The nanobody in these designs covers a patch of small ribosomal subunit protein bS20 from Lactiplantibacillus plantarum made of helical surface, a short loop and the C-terminus. Aspartates lie there beside tyrosines and aliphatic side chains. Every structure and effect on binding described here comes from a computer prediction, not a laboratory experiment.

The target sequence: MPIIKSAIERVKTNNKANVRNTAQMSAMRTAVKKFEAAKTAGADNVDDLYLAATSAVDKAASKGLIKRNKAARDKSRMAARYAK

The starting nanobody: QVQLVESGGGLVQAGDSLRLACAASGITRPLSVMGWFRQAPGKEREYIARIKRVLGITYYADSVKGRYTISRDNAKNTAYLQMNSLKPEDTANYYCAADRAFRGSDSAESYDYWGQGTQVTVSS

Folding the sequences together gives this model.
């Protein structure tokens, strides 16, 4: 019985982490999309959304959800888009 | 409400340099872009340069490229235009413009805030 309970607790812990990581990845992608839409529309908050998207990419990288090189590429693409 | 006040205009001789400043006040949100336009008598307003707050990116009209330098001090909410090798053709009223969004680049319609202008006269 203790081994079965311990395995159930590990599954619950793994599922909770997977849900959290999926939500964090989704939040990062949403922040990037909001920036891109604001840039296309010329919105008043484009600076704020650019900075928020950059921060979300950095946070995802520091948590290991994306690789450092992907984070660098994504930030470089956003900076180029922001400059245009 | 945002106010832009230009300063530094005056009468100079061809070949001289002049530095304009544009101080912004009444700021509730940072100005995403600050820029300069000029208008000579009988001519349409001409885009000169702009500078973004984020990343400090600068853009210049071809007519002044290499002779003018735009900069900004974000802590002071002030933009500067350094004008070198001035020509009589540079004689104009120089206007500061700013916007909270980066909607357009070289169009006057993209800027919500304007200063009163400062006159620059370059004699030959």
């Amino acid at each position: 019985m203790p081994i079965i309970k311990s395995a159930i607790e590990r599954v619950k812990t793994n599922n909770k982490a997977n849900v959290r990581n999926t939500a964090q990845m989704s939040a990062m992608r949403t922040a990037v999309k909001k920036f891109e839409a604001a840039k296309t529309a010329g919105a008043d908050n484009v600076d704020d959304l650019y900075l928020a998207a950059t921060s979300a990419v950095d946070k995802a990288a520091s948590k290991g959800l994306i690789k450092r090189n992907k984070a660098a590429r994504d930030k470089s693409r956003m900076a180029a888009r922001y400059a245009k | 409400q945002v106010q832009l006040v230009e300063s530094g205009g005056g009468l100079v001789q061809a070949g001289d340099s002049l530095r304009l400043a544009c101080a912004a006040s009444g700021i509730t949100r940072p100005l995403s872009v600050m820029g300069w336009f000029r208008q000579a008598p009988g001519k349409e307003r001409e885009y000169i340069a702009r500078i973004k707050r984020v990343l400090g990116i600068t853009y210049y009209a071809d007519s002044v490229k290499g002779r003018y330098t735009i900069s900004r001090d974000n802590a002071k909410n002030t933009a500067y235009l350094q004008m070198n090798s001035l020509k009589p053709e540079d004689t104009a009223n120089y206007y500061c413009a700013a916007d909270r969004a980066f909607r357009g680049s070289d169009s006057a319609e993209s800027y919500d805030y304007w200063g009163q202008g400062t006159q620059v006269t370059v004699s030959s």

Numbering runs sequentially along each chain, without an antibody scheme. At the start, the binder's CDR1 meets target Asp47 and Asp48, CDR2 lies across target Asp47, Tyr50, Leu51 and Tyr82, and CDR3 reaches the target stretch from Lys39 to Val46. Every mutation is in the binder, and each design is made from and compared with the template, the best design so far.

## Proline at 57

True or false: Ile57Pro would boost the binder's predicted affinity? False; it goes down. In CDR2, Ile57 rests against target Tyr82 and Ala83. Proline shortens that reach and constrains the backbone, which this template may not accommodate; the variant has no reliable placement on the target.

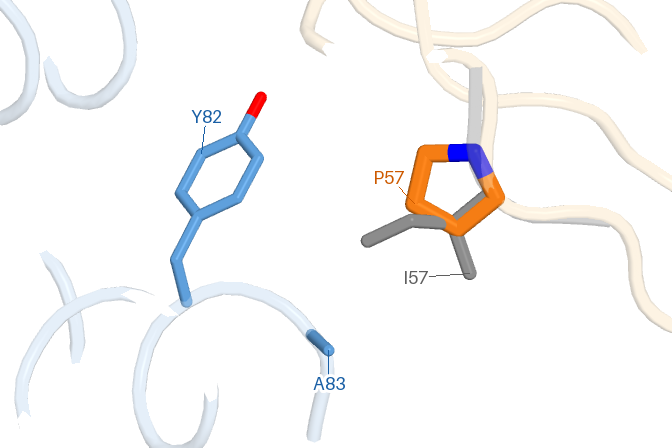
Ile57Pro laid onto the template's pose near target Tyr82 and Ala83, with the old side chain gray, the new one orange and target residues blue. In every panel, a dashed line is a polar contact in that particular model; the text follows the consensus of the predictions, so the two can differ.

## Asparagine at 54

Would Val54Asn help or hurt the modelled interaction? Hurt. Val54 in CDR2 nestles among target Asp47, Tyr50, Leu51 and Tyr82. With asparagine the binding geometry becomes uncertain, probably because an amide gives up water there for little return.

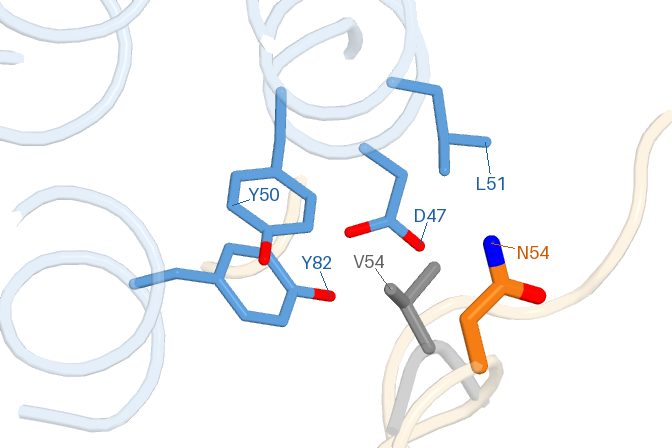
Val54Asn laid onto the template's pose, with target Asp47, Tyr50, Leu51 and Tyr82.

## Lysine at 103

Is the Arg103Lys variant predicted to bind less well than the template? Yes, less well. Arg103 in CDR3 lies against target Gly42 and forms a salt bridge with target Asp44. Lysine keeps the charge but yields no dependable pose, suggesting that arginine's reach or flat guanidinium group matters.

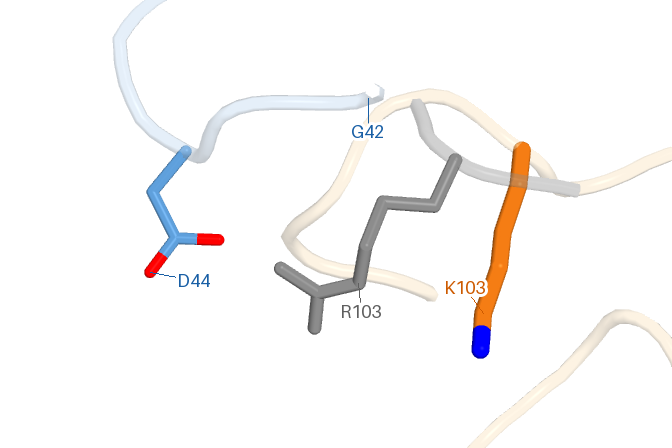
Arg103Lys with target Gly42 and Asp44.

## Tyrosine at 54

Up, down, or flat: computed binding after Val54Tyr? Down. The complex is no longer confidently modelled. The space valine fills beside target Tyr50, Leu51 and Tyr82 may be too tight for an aromatic ring.

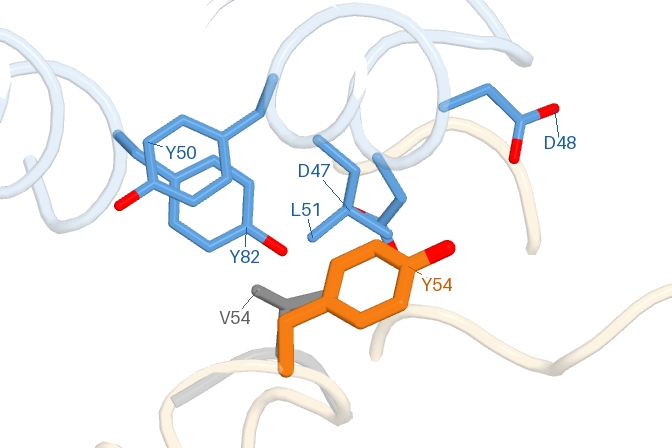
Val54Tyr laid onto the template's pose, with target Asp47, Tyr50, Leu51 and Tyr82.

## Leucine at 103

Is predicted binding gained or reduced with Arg103Leu? Reduced. Leucine cannot make arginine's salt bridge to target Asp44, and no clear pose emerges. Since lysine also falls short, lost charge is unlikely to be the whole explanation.

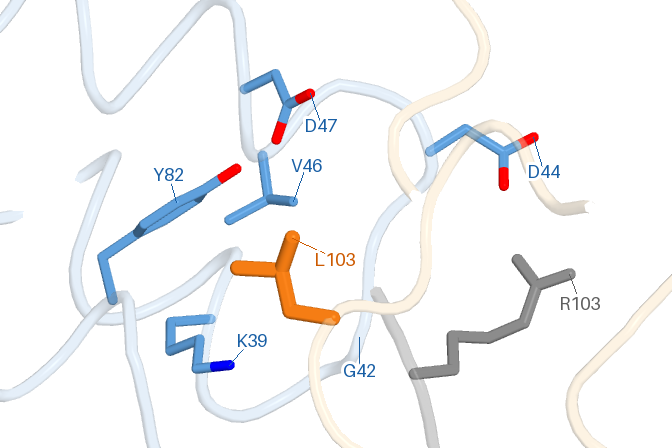
Arg103Leu laid onto the template's pose near target Gly42 and Asp44.

## Glutamine at 102

After Phe102Gln, is the binder expected to bind more or less avidly? More avidly, it seems. In CDR3, phenylalanine packs against target Lys39 and Val46. Glutamine keeps the Val46 contact, leans on target Tyr82, and hydrogen-bonds to target Lys39, Asp47 and Tyr82, so an amide appears to suit these polar neighbors. Binder Val54 also gains a backbone hydrogen bond to target Tyr82. This design becomes the template.

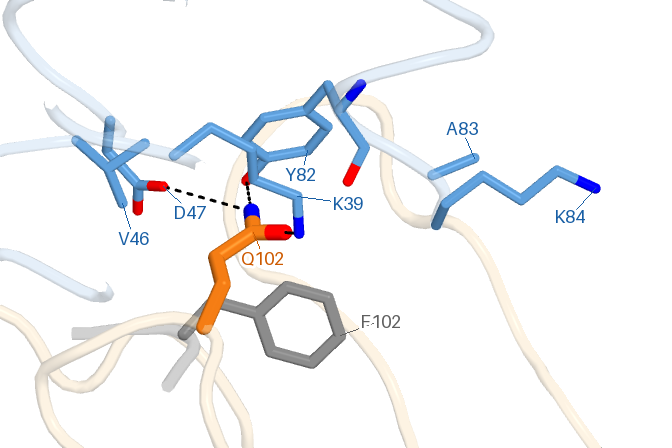
Phe102Gln with target Lys39, Val46, Asp47 and Tyr82.

## Positions 54 and 101

True or false: Val54Ile with Ala101Gly would raise predicted affinity? True, it goes up. Isoleucine keeps valine's partners and may fill the hollow better, while Gly101 in CDR3, like alanine, only grazes the target loop. Binder Lys52 and Arg103 gain hydrogen bonds to the target backbone at Lys84 and Gly42 respectively, although Gln102 loses its bond to target Asp47. Neither mutation can be credited alone, and both carry forward.

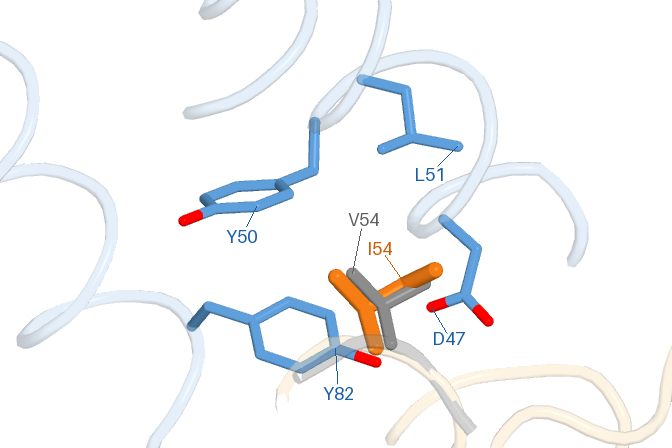
Val54Ile with target Asp47, Tyr50, Leu51 and Tyr82.

## Glutamate at 32

Would Ser32Glu help or hurt predicted binding? Hurt, badly. Ser32 in CDR1 hydrogen-bonds to target Asp47. Glutamate brings a longer, negative side chain toward that carboxylate, and repulsion or crowding could explain why no trustworthy pose remains.

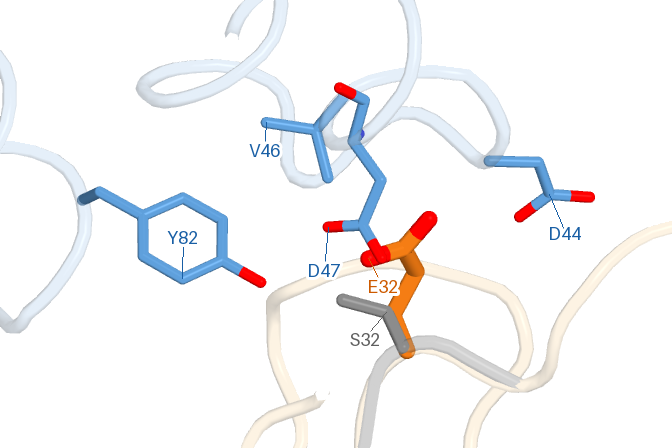
Ser32Glu laid onto the template's pose, with target Asp44, Val46, Asp47 and Tyr82.

## Position 57 on the current template

Is the Ile57Pro variant now expected to bind less well than the template? No, it binds better in the model. Proline keeps isoleucine's contact with target Ala83 but loses Tyr82, while binder Gln102 gains a backbone-to-backbone hydrogen bond with target Gly42. Perhaps a stiffer CDR2 pays off once positions 54, 101 and 102 have changed. The same mutation can evidently act in opposite directions on different templates. Pro57 is kept.

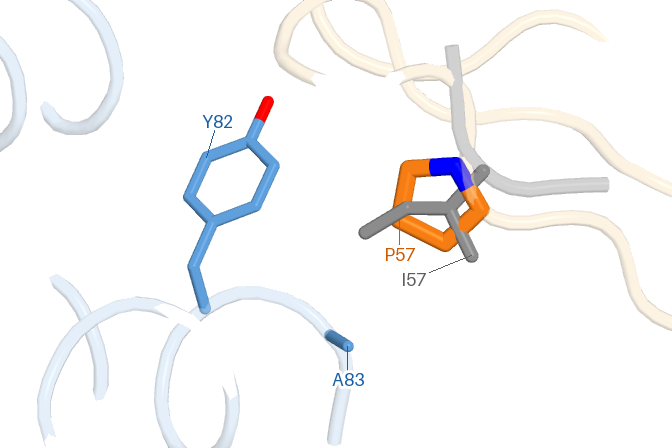
Ile57Pro with target Tyr82 and Ala83.

## Positions 31, 99 and 110

Up, down, or flat: modelled binding after Leu31Phe, Asp99Ser and Ser110Gly? Up. Phe31 in CDR1 just brushes target Asp47, where leucine had no steady contact. In CDR3, Ser99 removes a negative charge near target Asp44, and position 110 stays clear of the target. Binder Arg50 replaces Tyr59 in hydrogen-bonding to the backbone of target Ala83, while binder Arg100 loses a salt bridge to target Asp44 and Gln102 its bond to target Gly42. Relief of repulsion is plausible, but no mutation is isolated. All three join the template.

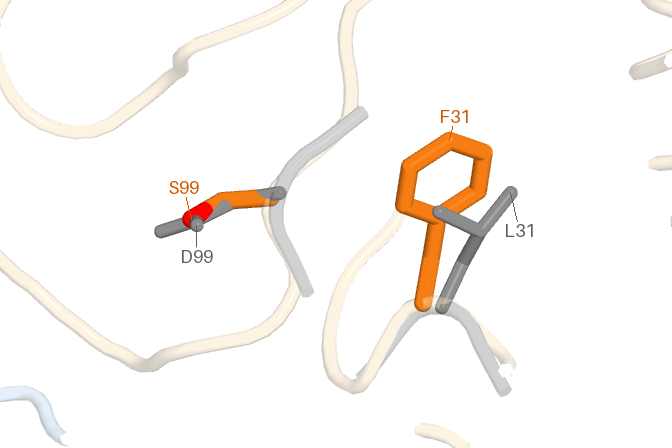
Leu31Phe and Asp99Ser, with no target residue close enough to be drawn.

## Positions 53, 54 and 57

Is computed binding gained or reduced with Arg53Tyr, Ile54Glu and Pro57Arg? Greatly reduced, and the binder has no convincing placement. These CDR2 mutations remove Arg53's salt bridge to target Asp47, put an acid in Ile54's largely nonpolar niche, and replace the proline, which by now touches both target Tyr82 and Ala83. Any of them could be responsible.

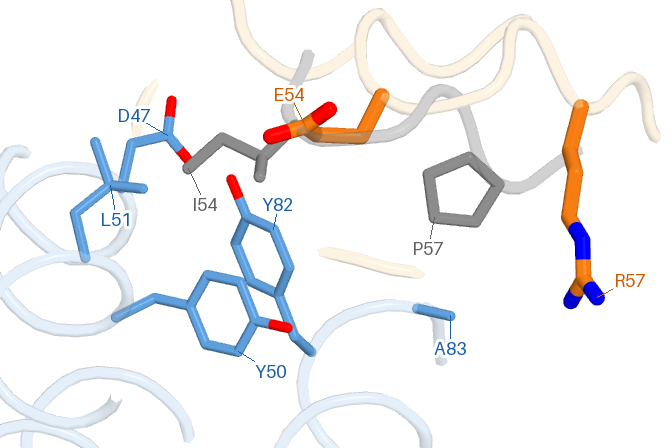
Ile54Glu and Pro57Arg with target Asp47, Tyr50, Leu51, Tyr82 and Ala83.

## Aspartate at 101

After Gly101Asp, does the modelled binder hold on more or less avidly? Much less avidly, it seems. Glycine skims the target loop, whereas aspartate presses against target Asp44, and binder Arg100 loses its contact with that residue. Like charges, added bulk or the loss of glycine's backbone freedom may be the cause.

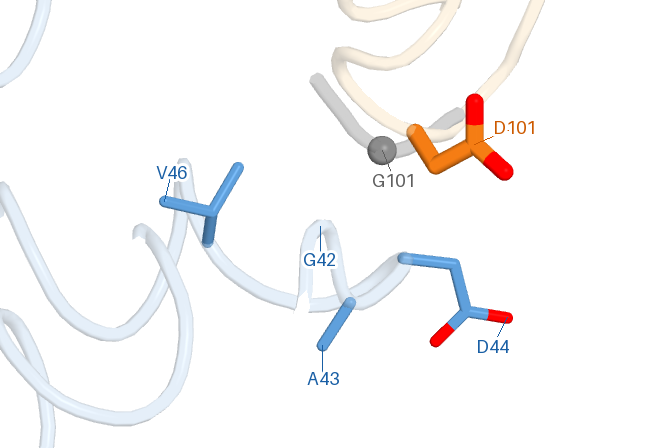
Gly101Asp with target Gly42, Ala43, Asp44 and Val46.

## Lysine at 54

True or false: Ile54Lys would improve predicted affinity? False; it falls steeply, leaving the pose unresolved. Lysine might seem a partner for target Asp47, but isoleucine also packs against target Tyr50, Leu51 and Tyr82. Burying a charge among them probably costs more than a salt bridge could repay.

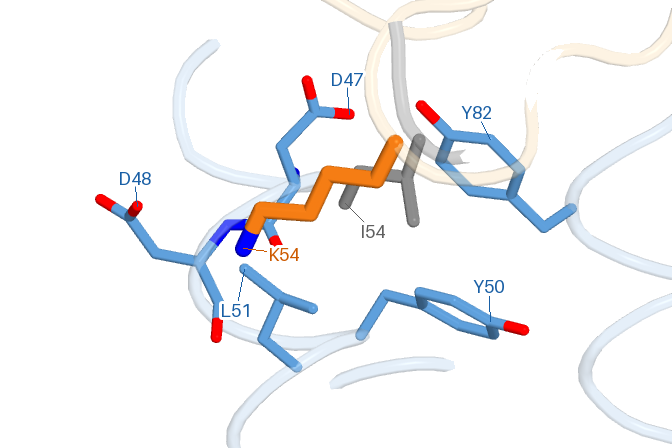
Ile54Lys laid onto the template's pose, with target Asp47, Tyr50, Leu51 and Tyr82.

## Asparagine at 102

Would Gln102Asn help or hurt the computed interaction? Hurt. In this template glutamine simply packs against target Lys39, Val46 and Tyr82. The shorter asparagine keeps those partners and even adds hydrogen bonds involving backbone atoms with Lys39 and Tyr82, so the contacts do not explain the decline.

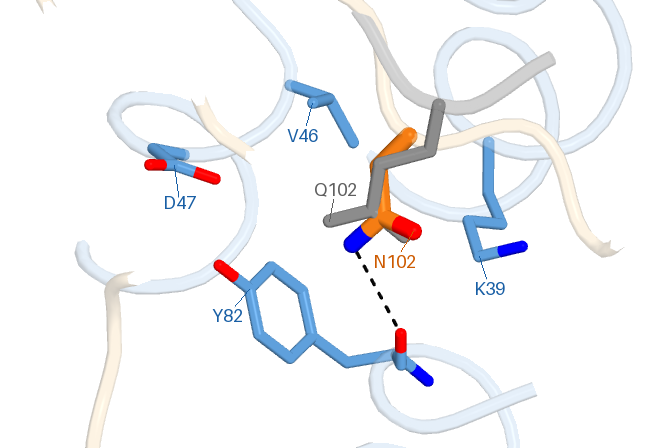
Gln102Asn with target Lys39, Val46, Asp47 and Tyr82.

## Leucines at 53 and 101

Is the variant with Arg53Leu and Gly101Leu predicted to bind less well? Yes, far less well. Leu53 loses arginine's hold on target Asp47, and Leu101 pushes against target Asp44, which glycine only grazed. The binder shifts, and its Arg29 and Ser32 let go of target Asp48 and Asp47. Lost charge pairing and crowding could both contribute.

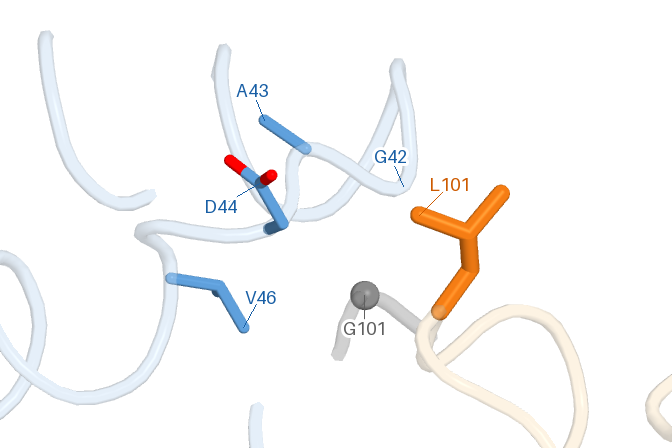
Gly101Leu with target Gly42, Ala43, Asp44 and Val46.

## Valine at 54, lysine at 101

Up, down, or flat: expected binding after Ile54Val and Gly101Lys? Sharply down, with no credible pose. Valine made the same contacts as isoleucine in an earlier template, so suspicion falls on the long lysine beside the target loop, despite its favorable charge for target Asp44. The pairing leaves that unproven.

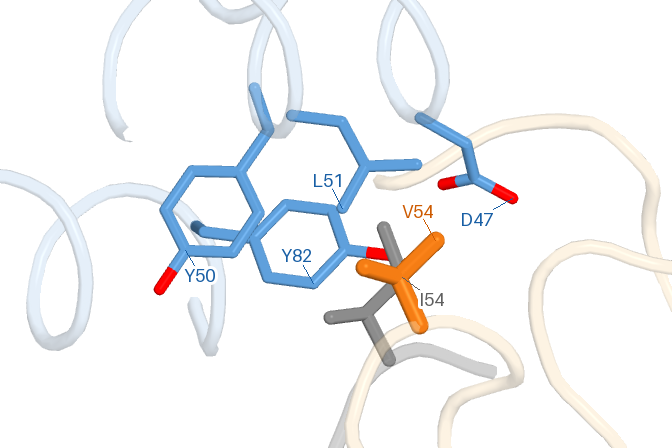
Ile54Val with target Asp47, Tyr50, Leu51 and Tyr82.

## Positions 29 and 103

Is predicted binding gained or reduced with Arg29Ala and Arg103Met? Reduced. Alanine gives up CDR1's salt bridge to target Asp48. Methionine keeps arginine's contact with target Gly42 and adds Ala41. Both mutations remove positive charge from a binder facing an acidic patch, which may be the cost, though their shares cannot be separated.

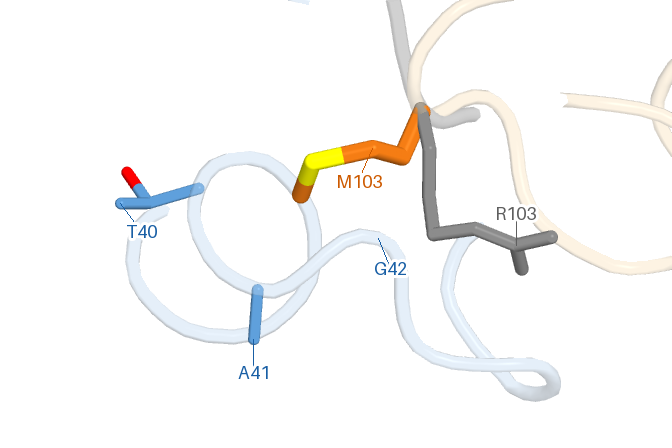
Arg103Met with target Thr40, Ala41 and Gly42.

## Positions 57 and 102

After Pro57Ala and Gln102Phe, is the binder predicted to bind more or less avidly? Apparently neither; binding looks about unchanged. Ala57 keeps target Ala83 but loses Tyr82. Phe102 trades glutamine's packing for contact with target Lys84 and a backbone hydrogen bond to target Lys39. Gains and losses may cancel, or glutamine's earlier advantage may depend on its setting. The template stays.

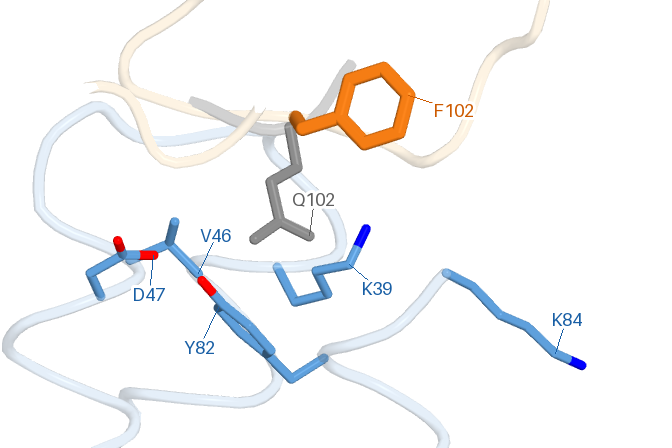
Gln102Phe with target Lys39, Val46, Tyr82 and Lys84.

## Leucines at 52, 102 and 105

True or false: Lys52Leu, Gln102Leu and Ser105Leu would strengthen modelled binding? False; it weakens. In CDR2, Leu52 still packs on target Tyr82 and Ala83 but lacks lysine's hydrogen bonds to the target backbone from Tyr82 to Lys84. Leu102 retains glutamine's partners, and Leu105 in CDR3, like serine, scarcely reaches the target. The missing bonds are a likely cause, although Lys52Leu is not tested alone.

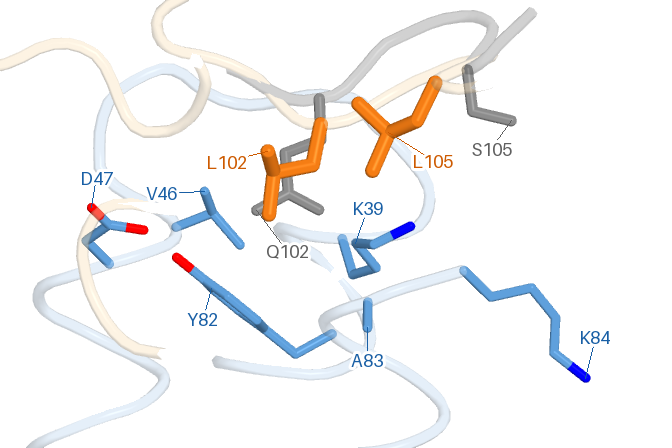
Gln102Leu and Ser105Leu with target Lys39, Val46, Tyr82, Ala83 and Lys84.

## What this target asks of a binder

The best design carries Leu31Phe, Val54Ile, Ile57Pro, Asp99Ser, Ala101Gly, Phe102Gln and Ser110Gly. It is predicted to bind far better than the starting nanobody, with a confidently modelled interface.

Its sequence: QVQLVESGGGLVQAGDSLRLACAASGITRPFSVMGWFRQAPGKEREYIARIKRILGPTYYADSVKGRYTISRDNAKNTAYLQMNSLKPEDTANYYCAASRGQRGSDSAEGYDYWGQGTQVTVSS

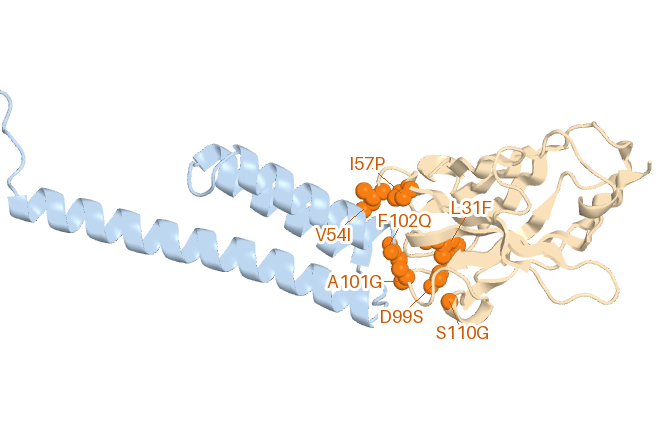
The whole final complex, with the target pale blue, the binder pale orange and side chains that differ from the start as orange spheres.

The predictions favor a branched aliphatic side chain at binder position 54, seated against target Tyr50, Leu51 and Tyr82. Around it they favor polar partners: binder Arg29 for target Asp48, Ser32 and Arg53 for target Asp47, and Arg50 and Lys52 for the backbone at the target's C-terminus. Support for these comes mostly from contacts and combined mutations.

In CDR3, the predictions favor glycine at 101 and arginine at 103 against the target loop, and glutamine at 102 against target Lys39, Val46 and Tyr82. The preferences for Gln102 and for Pro57 in CDR2 appear to depend on the rest of the binder.

They disfavor acids facing the target's aspartates, polar, charged or aromatic side chains at 54, and probably bulk of any kind at 101.